# Shaping a minibinder against cytidylate kinase

The target is cytidylate kinase from Eubacteriales, possibly a single domain of this enzyme, which phosphorylates cytidine monophosphate. The site is largely helical, with aromatic, aliphatic and charged side chains.

Target sequence: MQYMKSVAIEREFGSGGRDIGIRIAKEAQIPYYDGQLLIEAAKGYGIEIATLKEFDENKVGSFLYNIAMMAGYNQYENMAKINEIFYGMKETIKNLHAEGPAVFIGRCSTEILKSCEDVVTVFVRCSDKEKRVQRIFDKENVDTMQKARRLMDRKDWGREKYFKFWTKKDWKDEKNYDLVLDTAKFSLEECSEILLKRMNE

Starting binder, 72 residues in three helices and their loops: VLFNLSFEEAVELLRQIARMFESGELSTDPGDPIYAAIPESIIQLLGFDNDYTDEEWDALKDLADDIFDRFF

A model of the two together, with the target as the first chain:
Amino acid sequence: MQYMKSVAIEREFGSGGRDIGIRIAKEAQIPYYDGQLLIEAAKGYGIEIATLKEFDENKVGSFLYNIAMMAGYNQYENMAKINEIFYGMKETIKNLHAEGPAVFIGRCSTEILKSCEDVVTVFVRCSDKEKRVQRIFDKENVDTMQKARRLMDRKDWGREKYFKFWTKKDWKDEKNYDLVLDTAKFSLEECSEILLKRMNE
Amino acid sequence: VLFNLSFEEAVELLRQIARMFESGELSTDPGDPIYAAIPESIIQLLGFDNDYTDEEWDALKDLADDIFDRFF
Repeated sequence: MQYMKSVAIEREFGSGGRDIGIRIAKEAQIPYYDGQLLIEAAKGYGIEIATLKEFDENKVGSFLYNIAMMAGYNQYENMAKINEIFYGMKETIKNLHAEGPAVFIGRCSTEILKSCEDVVTVFVRCSDKEKRVQRIFDKENVDTMQKARRLMDRKDWGREKYFKFWTKKDWKDEKNYDLVLDTAKFSLEECSEILLKRMNE
Repeated sequence: VLFNLSFEEAVELLRQIARMFESGELSTDPGDPIYAAIPESIIQLLGFDNDYTDEEWDALKDLADDIFDRFF
């Protein structure tokens, strides 16, 4: 019996990893999920994933407001809902994989699905920093190469901290993944072909 | 962005978080929803689009990294 595997992708910002994920999903005719798409898919399972933006609609500055209210612990009900963000994502990712092959982009999906059967976990990097910065400049709404570098560094920092907090592992450690792809060495098309072959093994 | 904090406000917030962990006003219990919410909030402050200069962001990053290393 031939089985197609899901793919879970972690990636450096600007490496092309999202583009590779979307390409292989289209080619294999399977769904892909990023953070926003997971929020929508969770509703189909009766899972409400709250975001920090939903708590900021009163113009109070939800982070400052929540921290200032810490002395009155019982008044942190809105902070309790923030904790559900990761666990809601985790449950949704597992449910979607159980329904069939899919491509998962970010949100620690590589670790969430690591113990599951029929998953390929991949880290997509671009070891040529200037090529990565150029890709960001070309794709993102930034108007200088300096701003593109700034966005790269800040997005990578956020991804690293998110991954470390939830998984307790180093985001770039190659031991976390079945495969590491480097878009400085291979085109996005070549990387997509490699993943498509691995999905069908 | 989540908060529109000036650089000075962000510095004071991160320092206040560190002081509250040091005093025990903030729990380090992984099951405490406040404990779990703090990393996500710091990532939203620094790891998404913001208007901090490179120097300002580096200073905030150093404070944030210290919090992550010590309490998370």

Every structure and binding verdict here comes from prediction, and none from measurement. Each trial mutates the best binder so far, called the template, and is judged against it.

## The middle helix and its neighbours

Q: What happens with phenylalanine in place of Leu2, leucine in place of Glu40, asparagine in place of Ala64 and isoleucine in place of Phe68?

A: The set is predicted to impair binding. In the template, Leu2 has no steady partner, Glu40 meets the target's Leu52, and Ala64 and Phe68 lie against the target's Trp157. The variant cannot be placed reliably. Disturbing the tryptophan's cover may matter, but no mutation is isolated.

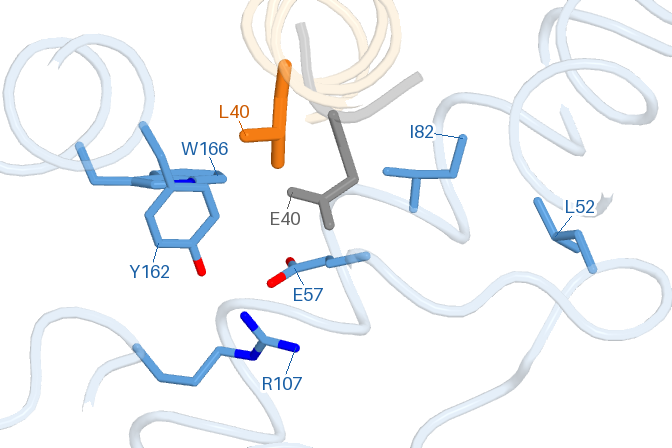
Leucine in place of Glu40 near the target's Leu52, Ile82 and Tyr162, with the old side chain gray, the new one orange and target residues blue. In every panel, a dashed line is a polar contact in that particular model; the discussion ignores those that don't recur across predictions.

Q: What about isoleucine in place of Leu46, in the middle helix?

A: It is expected to hurt. Leu46 rests on the target's Trp157, and the variant's position is uncertain. The two side chains are equally large and similarly greasy, so shape probably matters here.

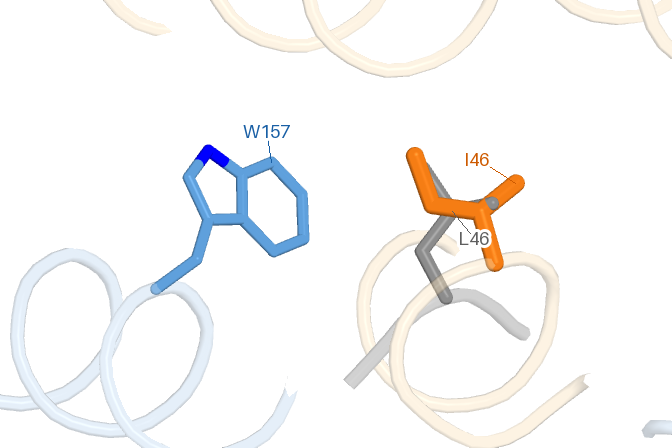
Isoleucine in place of Leu46 beside the target's Trp157.

Q: How does the binder fare with serine in place of Leu13, aspartate in place of Ile43, and glutamate in place of both Tyr52 and Phe68?

A: It underperforms badly in silico, with no dependable binding geometry. Leu13 covers the target's Phe63 and Leu64, Ile43 its Gly158, Lys161 and Tyr162, and Phe68 its Trp157 and Lys161. Tyr52 hydrogen-bonds through its backbone to the target's Arg154. Burying polar replacements is probably costly, although the blame cannot be divided.

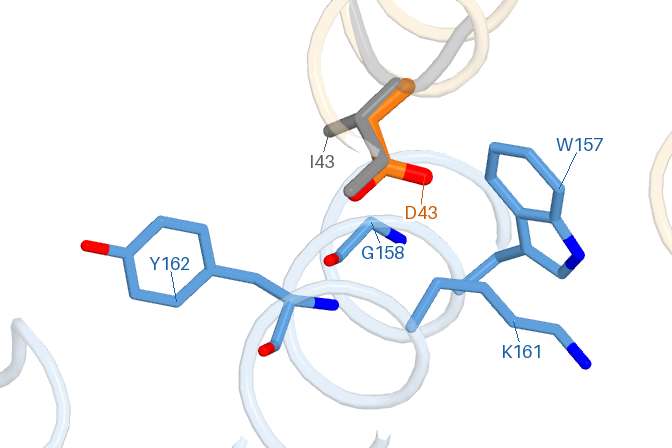
Aspartate in place of Ile43, overlaid on the template's pose near the target's Gly158, Lys161 and Tyr162.

Q: What follows from glutamine in place of Ala37?

A: The mutation is predicted to be damaging. Alanine's methyl group sits against the target's Ile82, and no trustworthy complex emerges with glutamine. A longer, polar side chain may crowd this nonpolar spot.

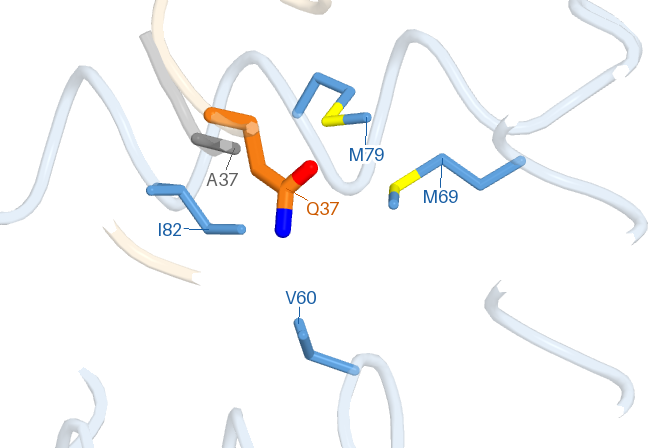
Glutamine in place of Ala37 near the target's Met79 and Ile82.

Q: And arginine in place of Pro39?

A: This is expected to hurt severely. Proline's ring lies on the target's Phe165, while the variant finds no clear placement. A flexible, charged chain plausibly sacrifices both compact packing and backbone rigidity.

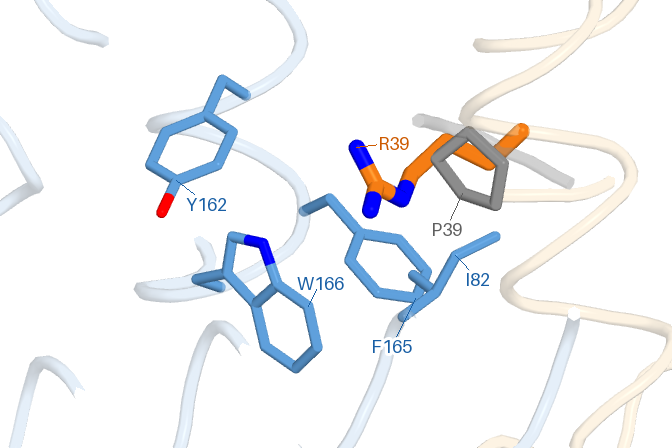
Arginine in place of Pro39 near the target's Tyr162, Phe165 and Trp166.

## The last helix and the loops

Q: What does glutamine in place of Lys61, in the last helix, do?

A: It is predicted to impair binding. Lys61 lies against the target's Trp157, and the variant's contacts are unresolved. Lysine's long hydrocarbon stem and positive tip can both suit an aromatic ring, which may explain the preference.

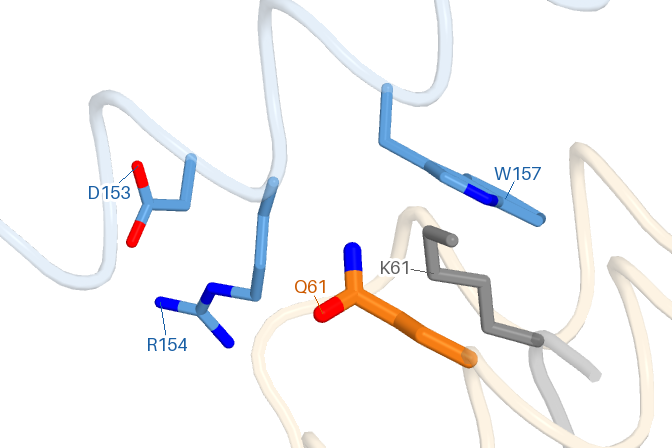
Glutamine in place of Lys61 near the target's Arg154 and Trp157.

Q: Suppose we put glutamine in place of Pro33, leucine in place of Lys61, isoleucine in place of Asp65 and tyrosine in place of Phe72?

A: The combination is predicted to be very damaging, and its docking is unclear. Pro33, Lys61 and Phe72 touch the target's Ala80, Trp157 and Phe165, respectively. Asp65 hydrogen-bonds to that tryptophan and forms a salt bridge with the target's Lys161. Isoleucine can do neither, making it one plausible contributor.

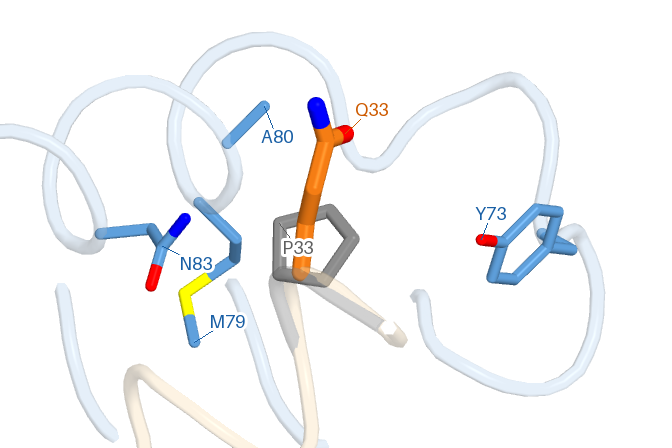
Glutamine in place of Pro33, overlaid on the template's pose near the target's Met79, Ala80 and Asn83.

Q: How does histidine in place of Phe68 fare on its own?

A: It underperforms by a wide margin in silico. Phe68 spans the target's Trp157 and Lys161, and the variant has no convincing bound position. Histidine is aromatic but smaller and more polar, suggesting a need for a broad nonpolar ring.

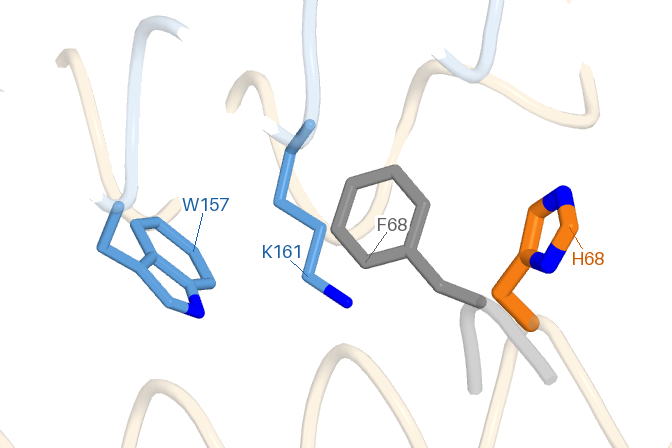
Histidine in place of Phe68, overlaid on the template's pose beside the target's Trp157 and Lys161.

Q: What comes of isoleucine in place of Leu2, leucine in place of Phe3, phenylalanine in place of Leu13 and tyrosine in place of Asn50?

A: These are predicted to be tolerated, with little net change, and the template stays. Binder positions 2 and 3, previously without steady partners, graze the target's Asp56. Position 13 keeps the target's Phe63 and trades Leu64 for Ile67. Tyr50 gives up asparagine's hydrogen bond to the target's Arg154 and meets its Val142 and Leu151. As the binder shifts, its Asp49 backbone gains a bond to that arginine, while its Asp54 loses a salt bridge there. Gains and losses may cancel.

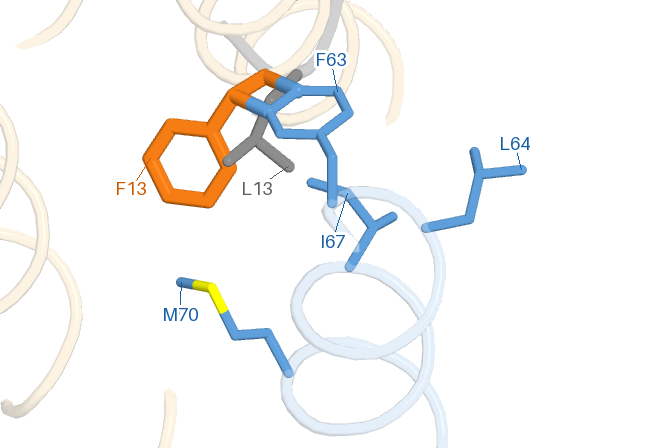
Phenylalanine in place of Leu13 near the target's Phe63, Leu64 and Ile67.

Q: What about threonine in place of Ile34, alanine in place of Gly47, lysine in place of Tyr52 and glutamate in place of Asp65?

A: Together they are expected to hurt, and no reliable complex results. Ile34 contacts the target's Met70 and Met79, Gly47 skims the helix bearing its Trp157, and Tyr52's backbone bonds to its Arg154. Glutamate keeps Asp65's charge, but its extra length could misalign the bonds to the target's Trp157 and Lys161. The cause remains open.

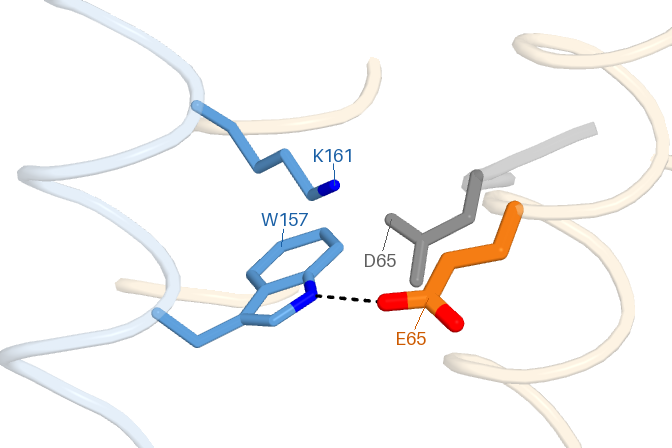
Glutamate in place of Asp65 beside the target's Trp157 and Lys161.

## The middle helix and the amino-terminal region

Q: What happens with serine in place of Ala36?

A: It is predicted to improve binding and becomes the template. Serine keeps alanine's contact with the target's Phe165 and adds a hydrogen bond to its Asn83. A small hydroxyl apparently reaches a polar partner without crowding the ring. Elsewhere, the binder's Gln16 gains contact with the target's Ala68.

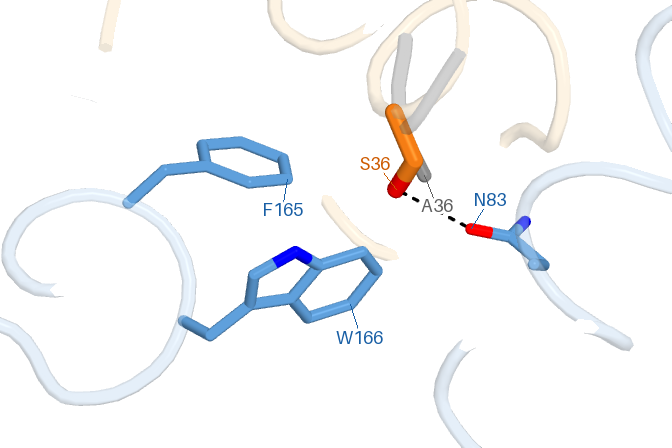
Serine in place of Ala36 near the target's Asn83, Phe165 and Trp166.

Q: How do proline in place of Phe3, phenylalanine in place of Leu13 and glutamine in place of Ala37 fare?

A: They are predicted to impair binding sharply, leaving the orientation uncertain. In this template Phe3 and Leu13 both touch the target's Leu64, and Ala37 meets its Phe63 and Met79. Glutamine is a suspect, having underperformed alone, but the other mutations may contribute.

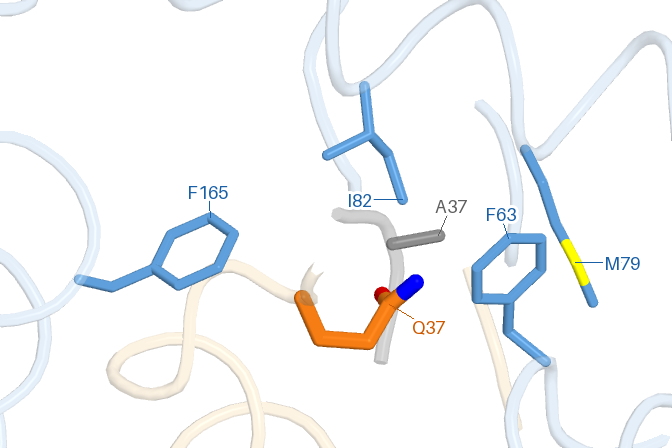
Glutamine in place of Ala37, overlaid on the template's pose near the target's Phe63, Met79 and Ile82.

Q: And methionine in place of Glu40?

A: It strongly outperforms the template in silico and replaces it. Glutamate here touches the target's Ile82; methionine also reaches its Tyr162, Phe165 and Trp166. A flexible, uncharged chain probably fits this aromatic pocket without the cost of burying a carboxylate. The binder shifts, and its Asn50 loses the hydrogen bond to the target's Arg154. Leucine's earlier setback came with other mutations, so it says little about this pocket.

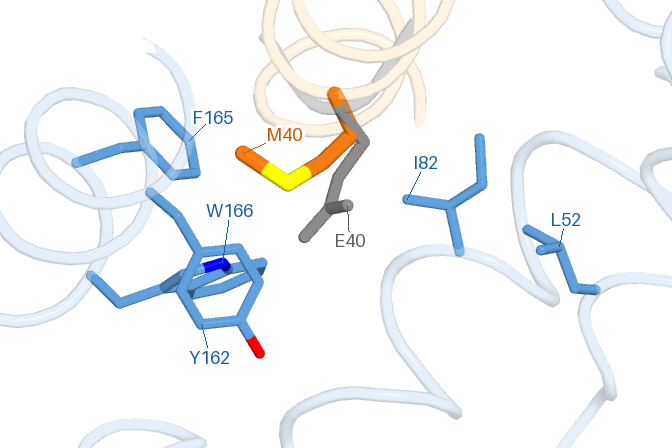
Methionine in place of Glu40 among the target's Ile82, Tyr162, Phe165 and Trp166.

Q: What follows from valine in place of Phe3, phenylalanine in place of Leu13, lysine in place of Gln16 and serine in place of Gly47?

A: The set is predicted to be advantageous and is carried forward. None of the old residues has a steady partner in the shifted template. After another shift, Phe13 meets the target's Ile67 and Met70, and Lys16 also reaches that methionine. Val3 brushes the target's Tyr73, Ser47 skims the helix bearing its Trp157, and Asn50 regains its hydrogen bond. Added nonpolar packing may help, though no mutation earns individual credit.

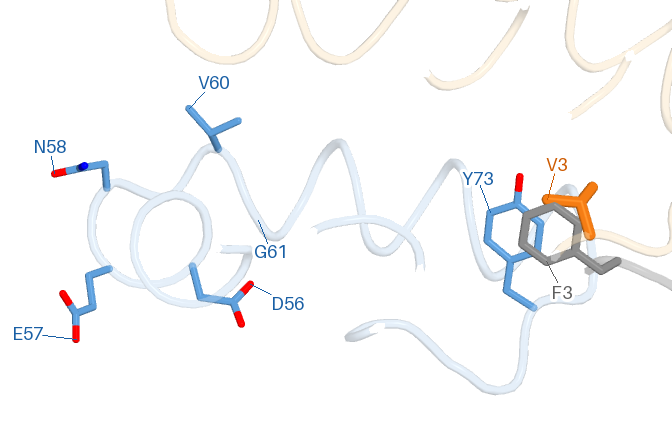
Valine in place of Phe3 near the target's Val60, Gly61 and Tyr73.

## Across the binding face

Q: Suppose we put phenylalanine in place of Leu5, leucine in place of Pro33, tyrosine in place of Ile43 and valine in place of Asn50?

A: This is expected to hurt greatly, and the complex is poorly defined. Leu5 and Pro33 touch the target's Ala71 and Phe55, respectively, and valine cannot reproduce Asn50's side-chain hydrogen bonding. Ile43 nestles against the target's Gly158, Lys161 and Tyr162, where tyrosine may be too bulky. Each could contribute.

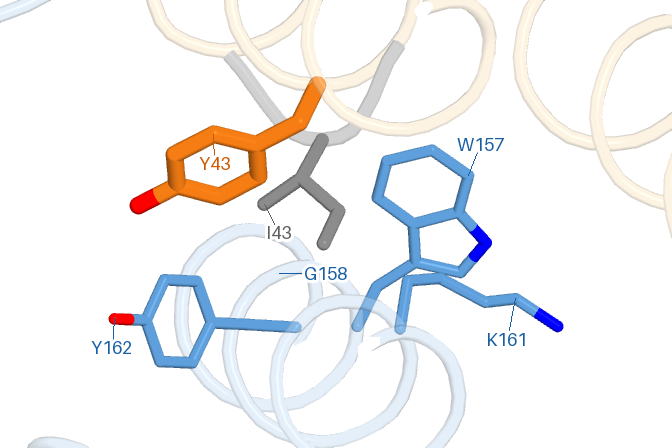
Tyrosine in place of Ile43 near the target's Gly158, Lys161 and Tyr162.

Q: What does methionine in place of Leu46 do?

A: It underperforms in silico. Both residues contact the target's Trp157, but the binder moves and its Asn50 lets go of the target's Arg154, despite new packing elsewhere. Taken with the isoleucine trial, this suggests that leucine's particular shape fits best.

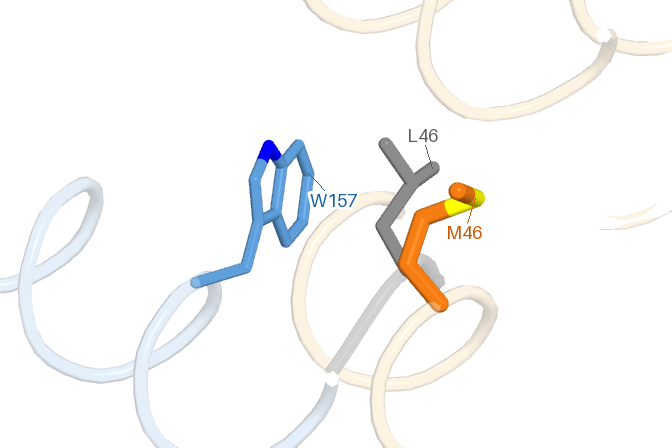
Methionine in place of Leu46 beside the target's Trp157.

Q: How about phenylalanine in place of both Ile34 and Ser41, with glutamine in place of Lys61?

A: The trio is predicted to be damaging. Position 34 moves from the target's Val60, Phe63 and Leu64 to its Ile67 and Met79. Position 41, previously in faint contact, now presses on the target's Leu52, Leu64 and Ile82. Gln61 still touches the target's Trp157, but the shifted binder loses the bonds from Asn50 and Tyr52 to the target's Arg154. That loss may outweigh the packing, and Gln61 has already underperformed alone.

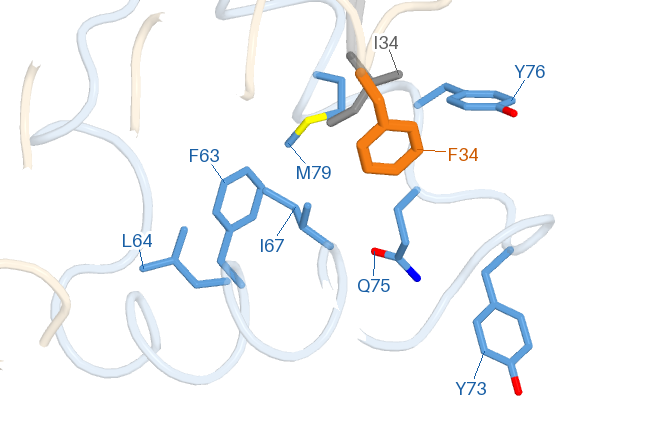
Phenylalanine in place of Ile34 near the target's Phe63, Ile67 and Met79.

Q: What comes of arginine in place of Ile34, methionine in place of Ser41 and valine in place of Phe72?

A: They are expected to help and are kept. Arg34 leaves isoleucine's partners for the target's Tyr76 and Met79. Met41 turns serine's faint contact into packing against the target's Phe63, Leu64 and Ile82. Val72 gives up the target's Phe165 and just grazes its Lys168. The binder shifts, bringing its Val3 and Phe13 onto the target's Leu64. Flexible methionine may fill this nonpolar patch well, but the gain belongs to the group.

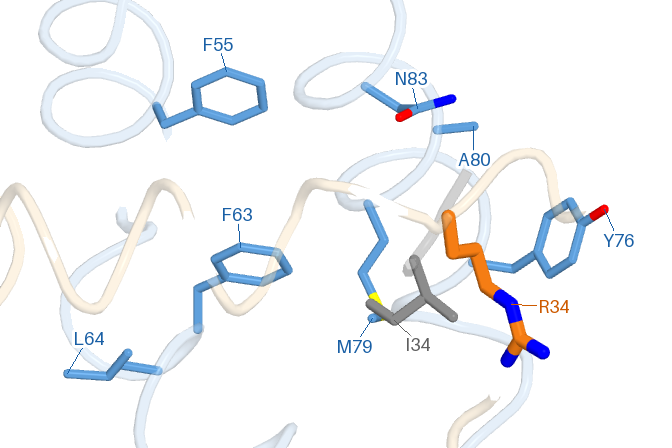
Arginine in place of Ile34 near the target's Tyr76 and Met79.

## What the target wants

This last template is the best overall, with a confidently modelled interface and far better predicted binding than the start. It carries Val3, Phe13, Lys16, Arg34, Ser36, Met40, Met41, Ser47 and Val72.

Final sequence: VLVNLSFEEAVEFLRKIARMFESGELSTDPGDPRYSAIPMMIIQLLSFDNDYTDEEWDALKDLADDIFDRFV

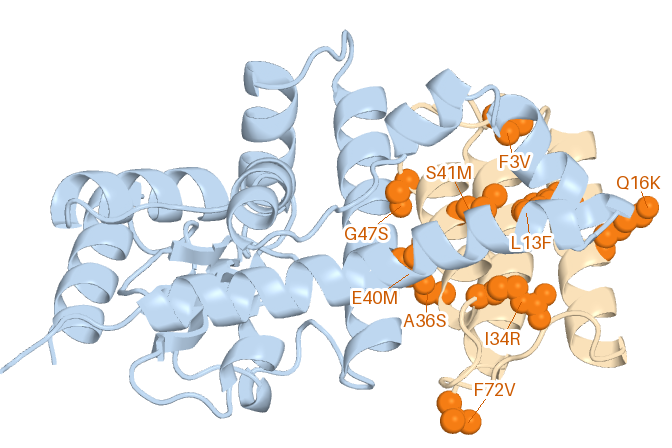
The final complex, with the target pale blue, the binder pale orange and side chains that differ from the start as orange spheres.

The predictions favor a binder that covers two aromatic areas. At the pocket formed by the target's Tyr162, Phe165 and Trp166, they favor flexible, nonpolar methionine at binder position 40, compact proline at 39, and serine at 36 to hydrogen-bond with the target's Asn83. Around the target's Trp157, they favor the binder's Leu46, Lys61 and Phe68.

With evidence only from grouped mutations, they also favor nonpolar side chains at binder positions 13 and 41 against the target's Leu64, isoleucine at 43, and aspartate at 65 to pair with the target's Lys161. Polar contacts to the target's Arg154 appear useful, though individual ones can be traded.

The predictions argue against glutamine at binder positions 37 or 61, arginine at 39, histidine at 68, and even conservative replacements for Leu46.